Target, an SRPBCC domain-containing protein from a Flavobacteriales bacterium: MKGPETTVRRMVVIKAPQEAVWKTLIEHGLASLHLLNEEGYKPLKEGSTHVWHGPEDPNKAPLVKAHVTVVAAPRRIALMAYDHSTGLPDQPENYTSVDLQLAAEEDGRTLVTVEQGDFAAFQQGTKLAREAGNDWVEALIRLREQVEHEAAA

Starting design, a 66-residue minibinder: DEWLKKRGVNIIKLLLEKGLEGLADFAAQIVARFEESGKLDYLKEKLTEEQWKKLMEMVEKYKASR

This is the structural model for those sequences.
């Protein structure tokens, strides 16, 4: 069951320096890239826990819980994420690793790579990985648009 | 239980290596899963005595702060 079908790897190239991409990530947070909200201001730092909810939910019911394990400015964010929408209980085995990395390109662009997994242990892990991959494609495109819009302004 | 052997130990080691006391609740949750599975001695064997003491301090501090 373990393989590329149960792990996510997606990339985008952004026409901006690594530091600008990093600034946007830190200032806007990861929740907004997934069209989710985070209650209150909480810096993205090692050892922090973040809870995201639907933007229109008046009860602000938790949807994603993330434990931040690495913040290595300006190149890497890693976390353990739990998605309440899976219907699985909030137990450690139901978390996945998310690793987001920035690498400077020769021409002043930035490569952003995200990896998430392993979904192999989950029932329907291939489906969950596919859905997560589609969501990351959309999130990475939003990041690119935000960064490049800010660079043009 | 395959998760515990493959991922659980490594996550605990990461939390200890980086001294992530802000994630003591997650560490405590993982330790509880080892205990419920009857594998707490297995976890202890995978850690040094220093790591084990740091883990127990982290978990105990979290429980005291609740």
């Amino acid at each position: 069951m373990k393989g590329p079908e149960t792990t996510v790897r997606r990339m985008v190239v952004i026409k901006a320096p690594q530091e600008a991409v990093w600034k946007t990530l830190i200032e806007h947070g990861l929740a907004s890239l997934h069209l989710l909200n985070e209650e209150g201001y909480k810096p993205l730092k090692e050892g922090s826990t973040h809870v995201w909810h639907g933007p229109e939910d008046p009860n602000k019911a938790p949807l994603v819980k993330a434990h931040v394990t690495v913040v290595a400015a300006p190149r890497r964010i890693a976390l353990m994420a739990y998605d309440h929408s899976t219907g699985l209980p909030d137990q450690p085995e139901n978390y996945t690793s998310v690793d987001l990395q920035l690498a400077a390109e020769e021409d002043g662009r930035t490569l952003v790579t995200v990896e998430q997994g392993d979904f192999a242990a989950f029932q329907q892990g291939t489906k969950l990985a596919r859905e997560a991959g589609n969501d990351w494609v959309e999130a990475l495109i939003r990041l690119r648009e935000q960064v490049e819009h800010e660079a043009a302004a | 239980d395959e998760w515990l052997k493959k991922r659980g130990v490594n996550i605990i080691k990461l939390l200890l290596e980086k001294g992530l006391e802000g994630l003591a609740d997650f560490a405590a949750q993982i330790v509880a899963r080892f205990e419920e599975s009857g594998k707490l001695d297995y976890l202890k064997e995978k850690l040094t005595e220093e790591q084990w003491k740091k883990l127990m301090e982290m978990v105990e501090k979290y429980k005291a702060s609740r």

The site on the target spans strand residues, including Gly47, His67, Thr69, Met80 and Ser97, and loop residues, including Glu46, Pro92, Glu93, Tyr95 and Asp118. The binder meets it with its first two helices and the loop between them. All structures and outcomes here come from computer prediction, not from measurement.

Each step makes substitutions in the binder and compares the result with the reference, the best design so far.

## Step 1

Problem: Do Ile11Phe and Gly19Asn sacrifice predicted binding strength?

Solution: No, predicted strength improves, and this variant becomes the reference. In the binder's first helix, Ile11 rests against target Met80, while the larger Phe11 reaches Thr69 as well, plausibly covering more of the strand surface. Loop position 19 makes no lasting contact before or after. Elsewhere, binder Lys18 settles against target Glu46, and binder Gln29 loses its hydrogen bond to the backbone of target Asp90. Neither substitution can be credited alone.

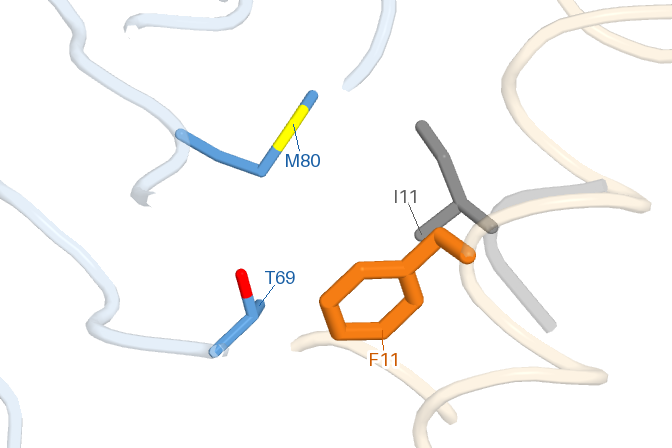
Ile11Phe is shown with the old side chain in gray, the new one in orange, and target Thr69 and Met80 in blue. The close-ups each come from a single predicted structure, whose polar contacts are dashed; a bond that most other predictions lack is treated as absent in the text.

## Step 2

Problem: Assume Phe11His and Leu23Arg are introduced. Is binding to the target predicted to drop?

Solution: Yes, it is predicted to drop sharply. The binder shifts, and its His11 leaves target Thr69 while forming hydrogen bonds to Ser97 and the Tyr95 backbone. In the binder's loop, Arg23 hydrogen-bonds to target His67 but gives up the contact Leu23 has with Gly47. The new polar bonds apparently do not repay the lost nonpolar packing.

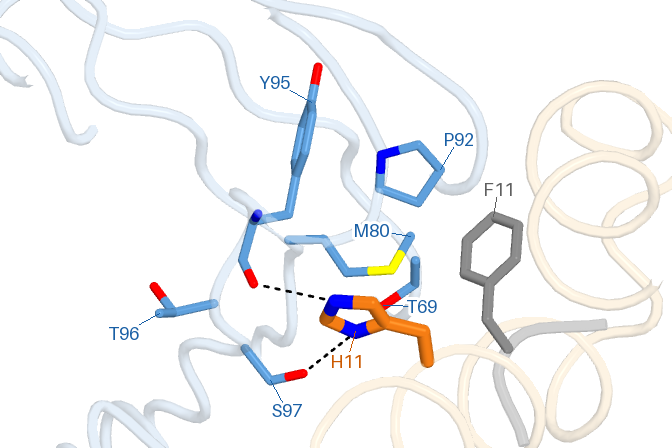
Phe11His is shown near target Thr69, Met80, Tyr95 and Ser97.

## Step 3

Problem: How is a variant with Lys6Arg, Gln29Met and Arg33Tyr predicted to fare against the reference?

Solution: It fares worse in the prediction. Binder position 6 moves away from the like charge of target Lys2, and Met29, in the second helix, adds target Gln91 to the existing Pro92 contact. However, binder Arg33 forms a salt bridge with target Glu93, which the uncharged Tyr33 only grazes. Losing that charge pair is a plausible cause.

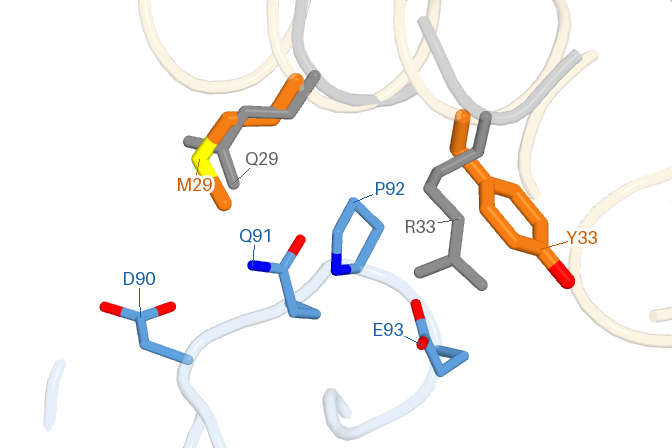
Gln29Met and Arg33Tyr are shown beside target Gln91, Pro92 and Glu93.

## Step 4

Problem: Is predicted binding strength given up with Asp1Ser, Gln29Met and Lys63Leu?

Solution: No, predicted strength improves, and all three substitutions carry forward. Binder Met29 again lies against target Gln91 and Pro92, a suitable place for a flexible nonpolar chain. Ser1 removes a negative charge from the binder's tip and just brushes target Glu93, while position 63, in the fourth helix, stays off the interface. Binder Trp3 also gains a hydrogen bond to the backbone of target Tyr95. The share owed to each substitution is unknown.

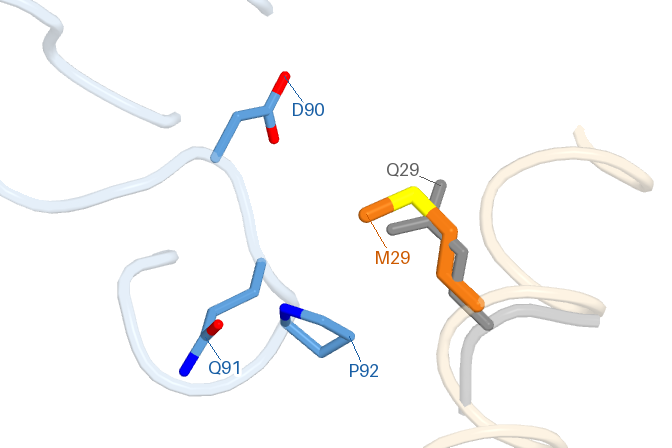
Gln29Met is shown beside target Asp90, Gln91 and Pro92.

## Step 5

Problem: Suppose Arg7Ala, Leu14Phe and Asp25Tyr are introduced. Is binding predicted to weaken?

Solution: Yes, it is predicted to weaken greatly, and no reliable bound arrangement emerges. In the reference, binder Arg7 touches target Asp118 and hydrogen-bonds to the Gly117 backbone, which alanine's side chain cannot do. Binder Leu14 sits on target Thr69, and Asp25 only skims His67. Aromatic rings might crowd either spot, but the cause is unresolved.

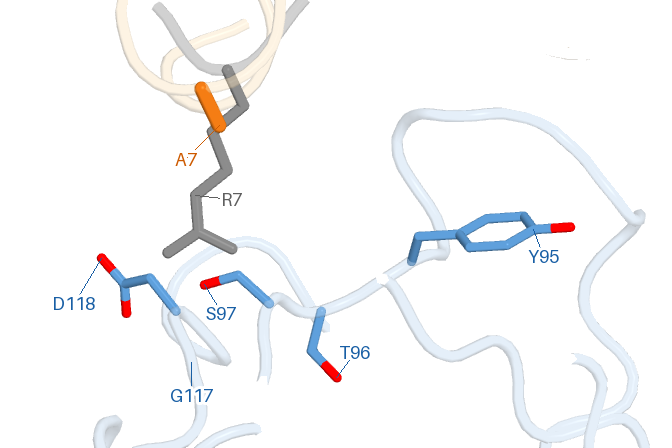
Arg7Ala is shown near target Ser97, Gly117 and Asp118.

## Step 6

Problem: How is the Arg7Tyr variant expected to compare with the reference?

Solution: It is expected to fare better, and it becomes the reference. Binder Arg7 bonds to the backbone of target Gly117 but lies close to the positive Lys2. Tyr7 lies against target Ser97 and Asp118 and bonds to the Asp118 backbone, while binder Trp3 gains contact with target Met80. This lone substitution earns the credit, probably because tyrosine offers a packing surface and a hydrogen bond without charge repulsion.

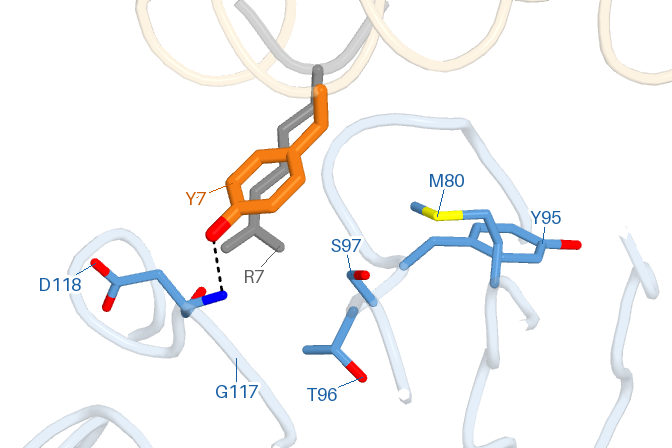
Arg7Tyr is shown with target Met80, Ser97, Gly117 and Asp118.

## Step 7

Problem: Do Trp3Lys, Phe11His and Arg33Lys sacrifice predicted binding strength?

Solution: Yes, predicted strength is sacrificed. Binder Trp3 covers target Met80, Pro92 and Glu93 and bonds to the Pro92 and Tyr95 backbones. Of these, Lys3 keeps only Glu93, turning toward Asn94, Ala121 and Phe122. Binder His11 again loses target Thr69, as does Leu14, and Lys33 keeps the Glu93 salt bridge but leaves Pro92. New polar links, including a salt bridge from binder Lys6 to target Asp118, seem unable to replace the packing.

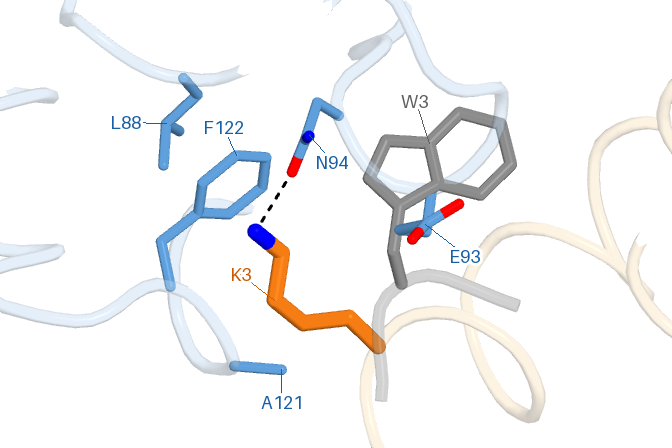
Trp3Lys is shown near target Glu93, Asn94, Ala121 and Phe122, with the old binder laid onto the new pose.

## Step 8

Problem: Assume Phe11Asn, Leu20Phe and Leu23Ser are introduced. Is binding predicted to drop?

Solution: Yes, a steep drop is predicted, with no dependable placement of the binder. In the reference, the binder's loop sets Leu20 against target Glu46, Gly47 and Thr69, and Leu23 against Gly47 and His67. Small polar residues at 11 and 23 likely strip away nonpolar surface, and a ring at 20 may fit poorly.

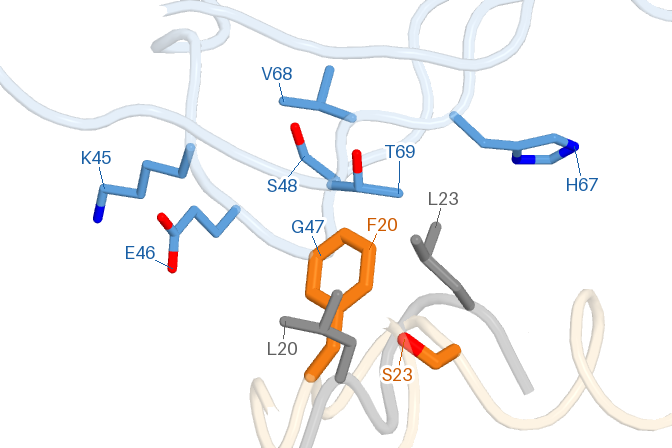
Leu20Phe and Leu23Ser are shown near target Glu46, Gly47, His67 and Thr69, with the variant laid onto the earlier design's pose.

## Step 9

Problem: How does a variant with Leu4Tyr, Leu20Tyr and Gly22Thr fare in the prediction?

Solution: It fares far worse, and its position on the target is uncertain. In the reference, binder Leu4 only grazes target Glu93, and Gly22 only grazes Gly47 and Thr49. Enlarging binder residues 20 and 22 may keep the loop from lying close to the target strand, though the three effects cannot be separated.

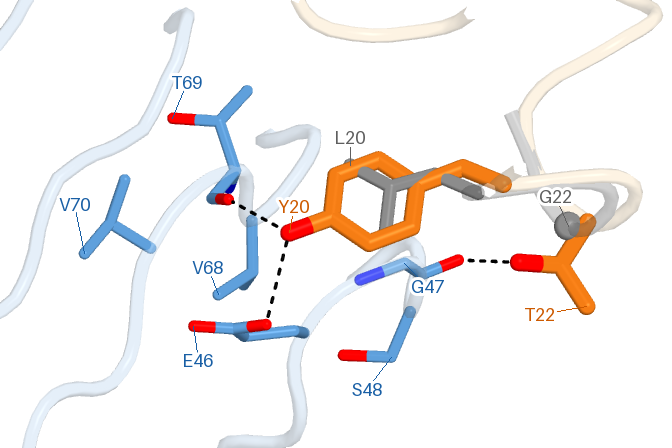
Leu20Tyr and Gly22Thr are shown near target Glu46, Gly47 and Thr69.

## Step 10

Problem: Do Tyr7Leu, Lys18Met and Arg33Ala cost predicted binding strength?

Solution: Yes, much of the predicted strength is lost, and no trustworthy complex results. Binder Leu7 lacks the hydroxyl with which tyrosine can bond to the backbone of target Asp118. Met18 and Ala33 remove the binder's charges opposite target Glu46 and Glu93. Giving up both salt bridges and the tyrosine together probably leaves too little to orient the helices.

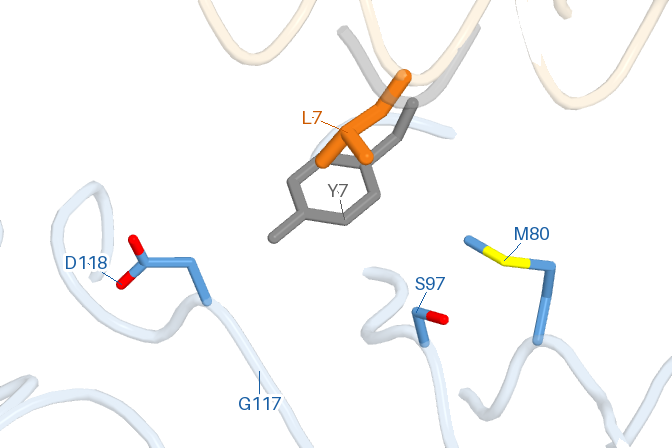
Tyr7Leu is shown near target Ser97 and Asp118, with the variant laid onto the earlier design's pose.

## Step 11

Problem: With Leu23Phe and Phe26Leu in place, is binding predicted to fall?

Solution: Yes, it is predicted to fall a long way, leaving no convincing bound arrangement. In the reference, Phe26 in the binder's second helix nestles among target His67, Met80, Pro92 and Tyr95, while binder Leu23 also touches His67. The exchange preserves composition, so shape seems to matter: leucine may underfill the space at 26, and phenylalanine may crowd 23.

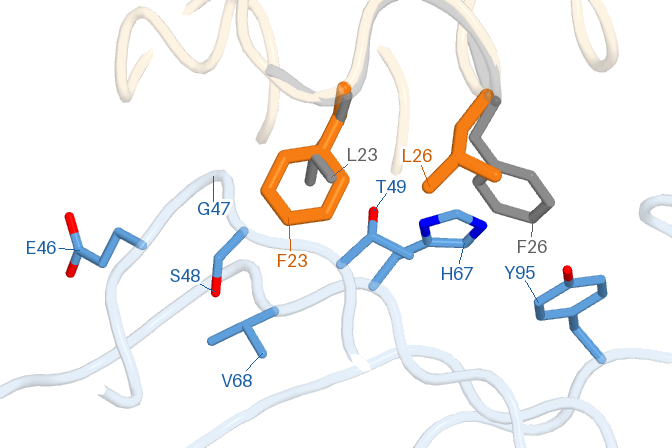
Leu23Phe and Phe26Leu are shown near target Gly47, His67 and Tyr95, with the variant laid onto the earlier design's pose.

## Step 12

Problem: How is a variant with Leu14Phe and Phe26Tyr predicted to compare with the reference?

Solution: It is predicted to fare far worse, without a reliable placement. Binder Tyr26 keeps the ring but may push a hydroxyl into the snug space by target Met80 and Pro92. Binder Phe14 may be too bulky over target Thr69, and it also appears in the large loss of step 5. Either could be responsible.

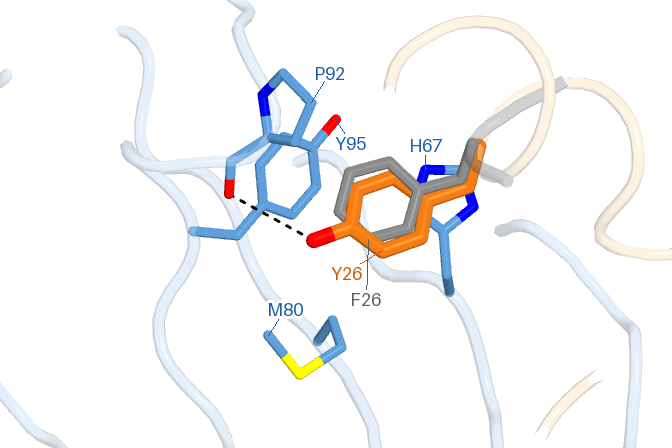
Phe26Tyr is shown among target His67, Met80, Pro92 and Tyr95.

## Step 13

Problem: Do Phe11Leu and Leu23Ile sacrifice predicted binding strength?

Solution: Yes, predicted strength falls greatly. Binder Leu11 keeps target Met80 but misses Thr69, while Ile23 touches Gly47 and His67 just as leucine does. Binder Met29 gains target Asp90, but binder Trp3 loses target Met80 and binder Tyr7 loses target Ser97. The first helix may be less well seated, although these modest changes do not fully explain so large a loss.

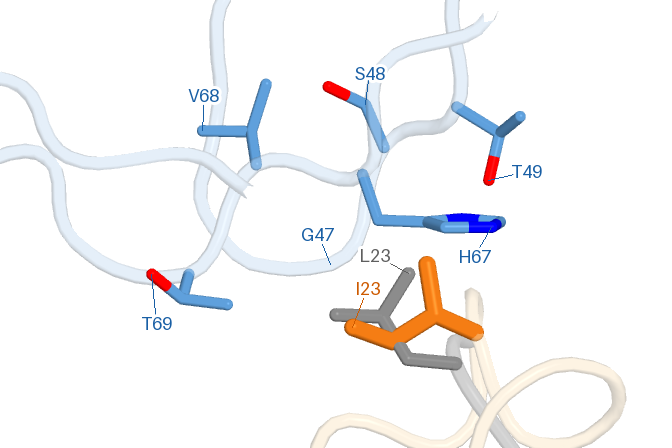
Leu23Ile is shown beside target Gly47 and His67.

## Step 14

Problem: Assume Phe26Val is introduced. Is binding to the target predicted to drop?

Solution: Yes, it is predicted to drop sharply, and the binder cannot be placed with confidence. Valine is nonpolar but probably too short to span target His67, Met80, Pro92 and Tyr95 as the ring does. It also suits a helix less well. This single substitution shows how heavily the prediction depends on binder position 26.

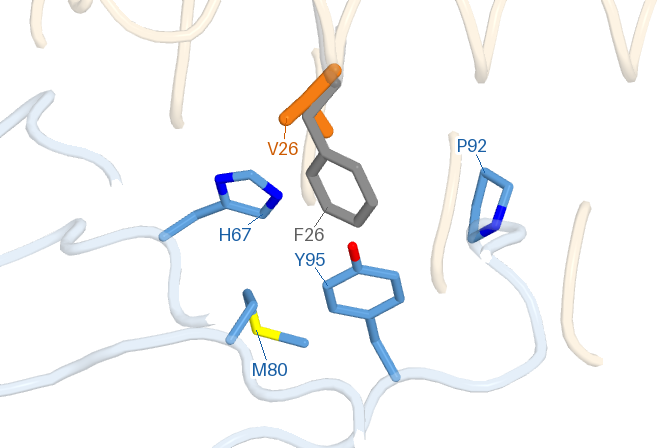
Phe26Val is shown among target His67, Met80, Pro92 and Tyr95.

## Step 15

Problem: Briefly, how is the Phe26Asp variant expected to fare against the reference?

Solution: It is expected to fare far worse, with no credible bound arrangement. Aspartate removes the binder's ring and puts a charge where target Met80 and Pro92 offer nonpolar surface. Since uncharged valine also causes a large loss, the missing ring may be explanation enough.

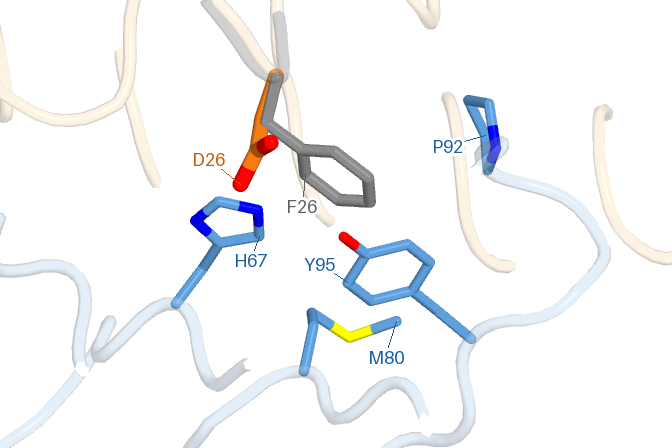
Phe26Asp is shown among target His67, Met80, Pro92 and Tyr95, with the variant laid onto the earlier design's pose.

## Step 16

Problem: Do Tyr7Arg and Met29Gln give up predicted binding strength?

Solution: Yes, predicted strength declines when these two starting residues return. Binder Arg7 hydrogen-bonds to target Ser97 but lacks tyrosine's packing there and its contacts with Asp118. Binder position 29 touches target Pro92 either way. Together with step 6, this points to position 7 as the likelier cause.

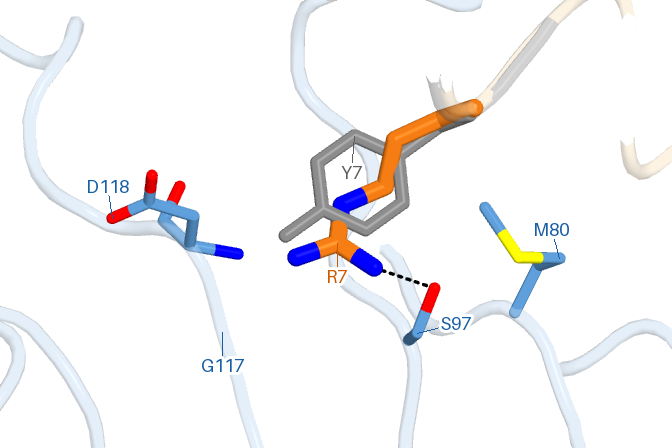
Tyr7Arg is shown near target Ser97, Gly117 and Asp118.

## Step 17

Problem: Suppose Gly22Tyr is introduced. Is binding predicted to weaken?

Solution: Yes, it is predicted to weaken greatly, and no reliable complex forms in the model. Binder Gly22 makes only glancing contact with target Gly47 and Thr49, yet replacing it is enough for this loss. There may be no room for a side chain, or the loop may need glycine's backbone freedom. Both readings fit step 9, which includes threonine here.

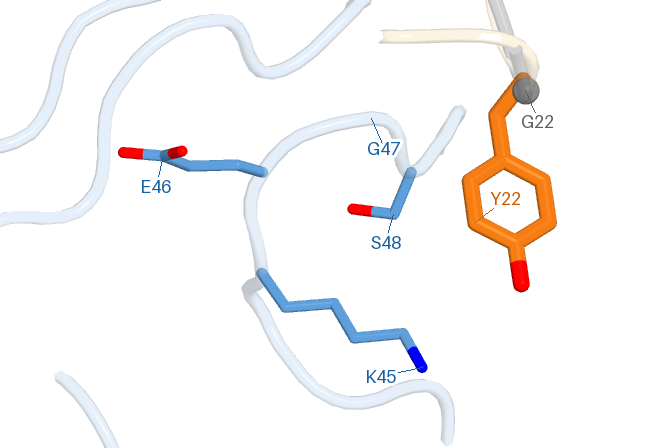
Gly22Tyr is shown near target Glu46, Gly47 and Ser48.

## What the target wants

The best design overall is the reference from step 6: SEWLKKYGVNFIKLLLEKNLEGLADFAAMIVARFEESGKLDYLKEKLTEEQWKKLMEMVEKYLASR

It carries Asp1Ser, Arg7Tyr, Ile11Phe, Gly19Asn, Gln29Met and Lys63Leu. It is predicted to bind far better than the starting design, with a confidently modelled interface.

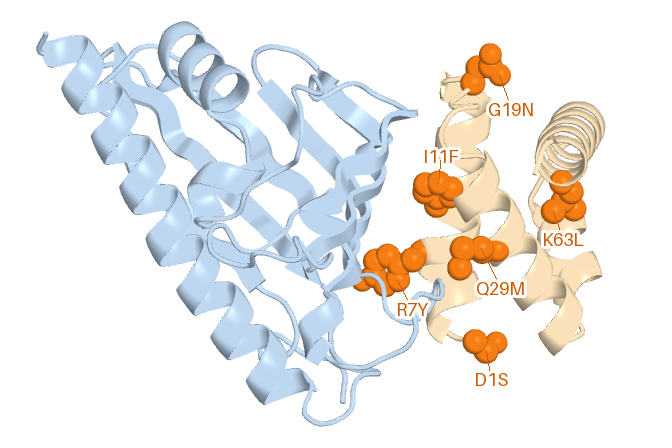
The final complex is shown with the target in pale blue, the binder in pale orange, and side chains that differ from the start as orange spheres.

The predictions favor aromatic side chains across the middle of the site. The clearest cases are binder Phe26, among target His67, Met80, Pro92 and Tyr95, and binder Tyr7, against target Ser97 and Asp118. Binder Phe11 over target Thr69 and Met80, and binder Trp3 over target Met80, Pro92 and Glu93, also appear preferred, though neither is tested alone.

Around these rings, the predictions favor keeping binder Gly22 and, on evidence from combined substitutions, leucines at 14, 20 and 23 along target Gly47, His67 and Thr69. Binder Met29 and Ile30 supply nonpolar contact with target Pro92, and positive charges at binder 18 and 33 pair with target Glu46 and Glu93.

The predictions argue against shrinking binder residue 26, adding bulk at 14, 20 or 22, removing the salt bridges, and trading nonpolar packing for extra hydrogen bonds.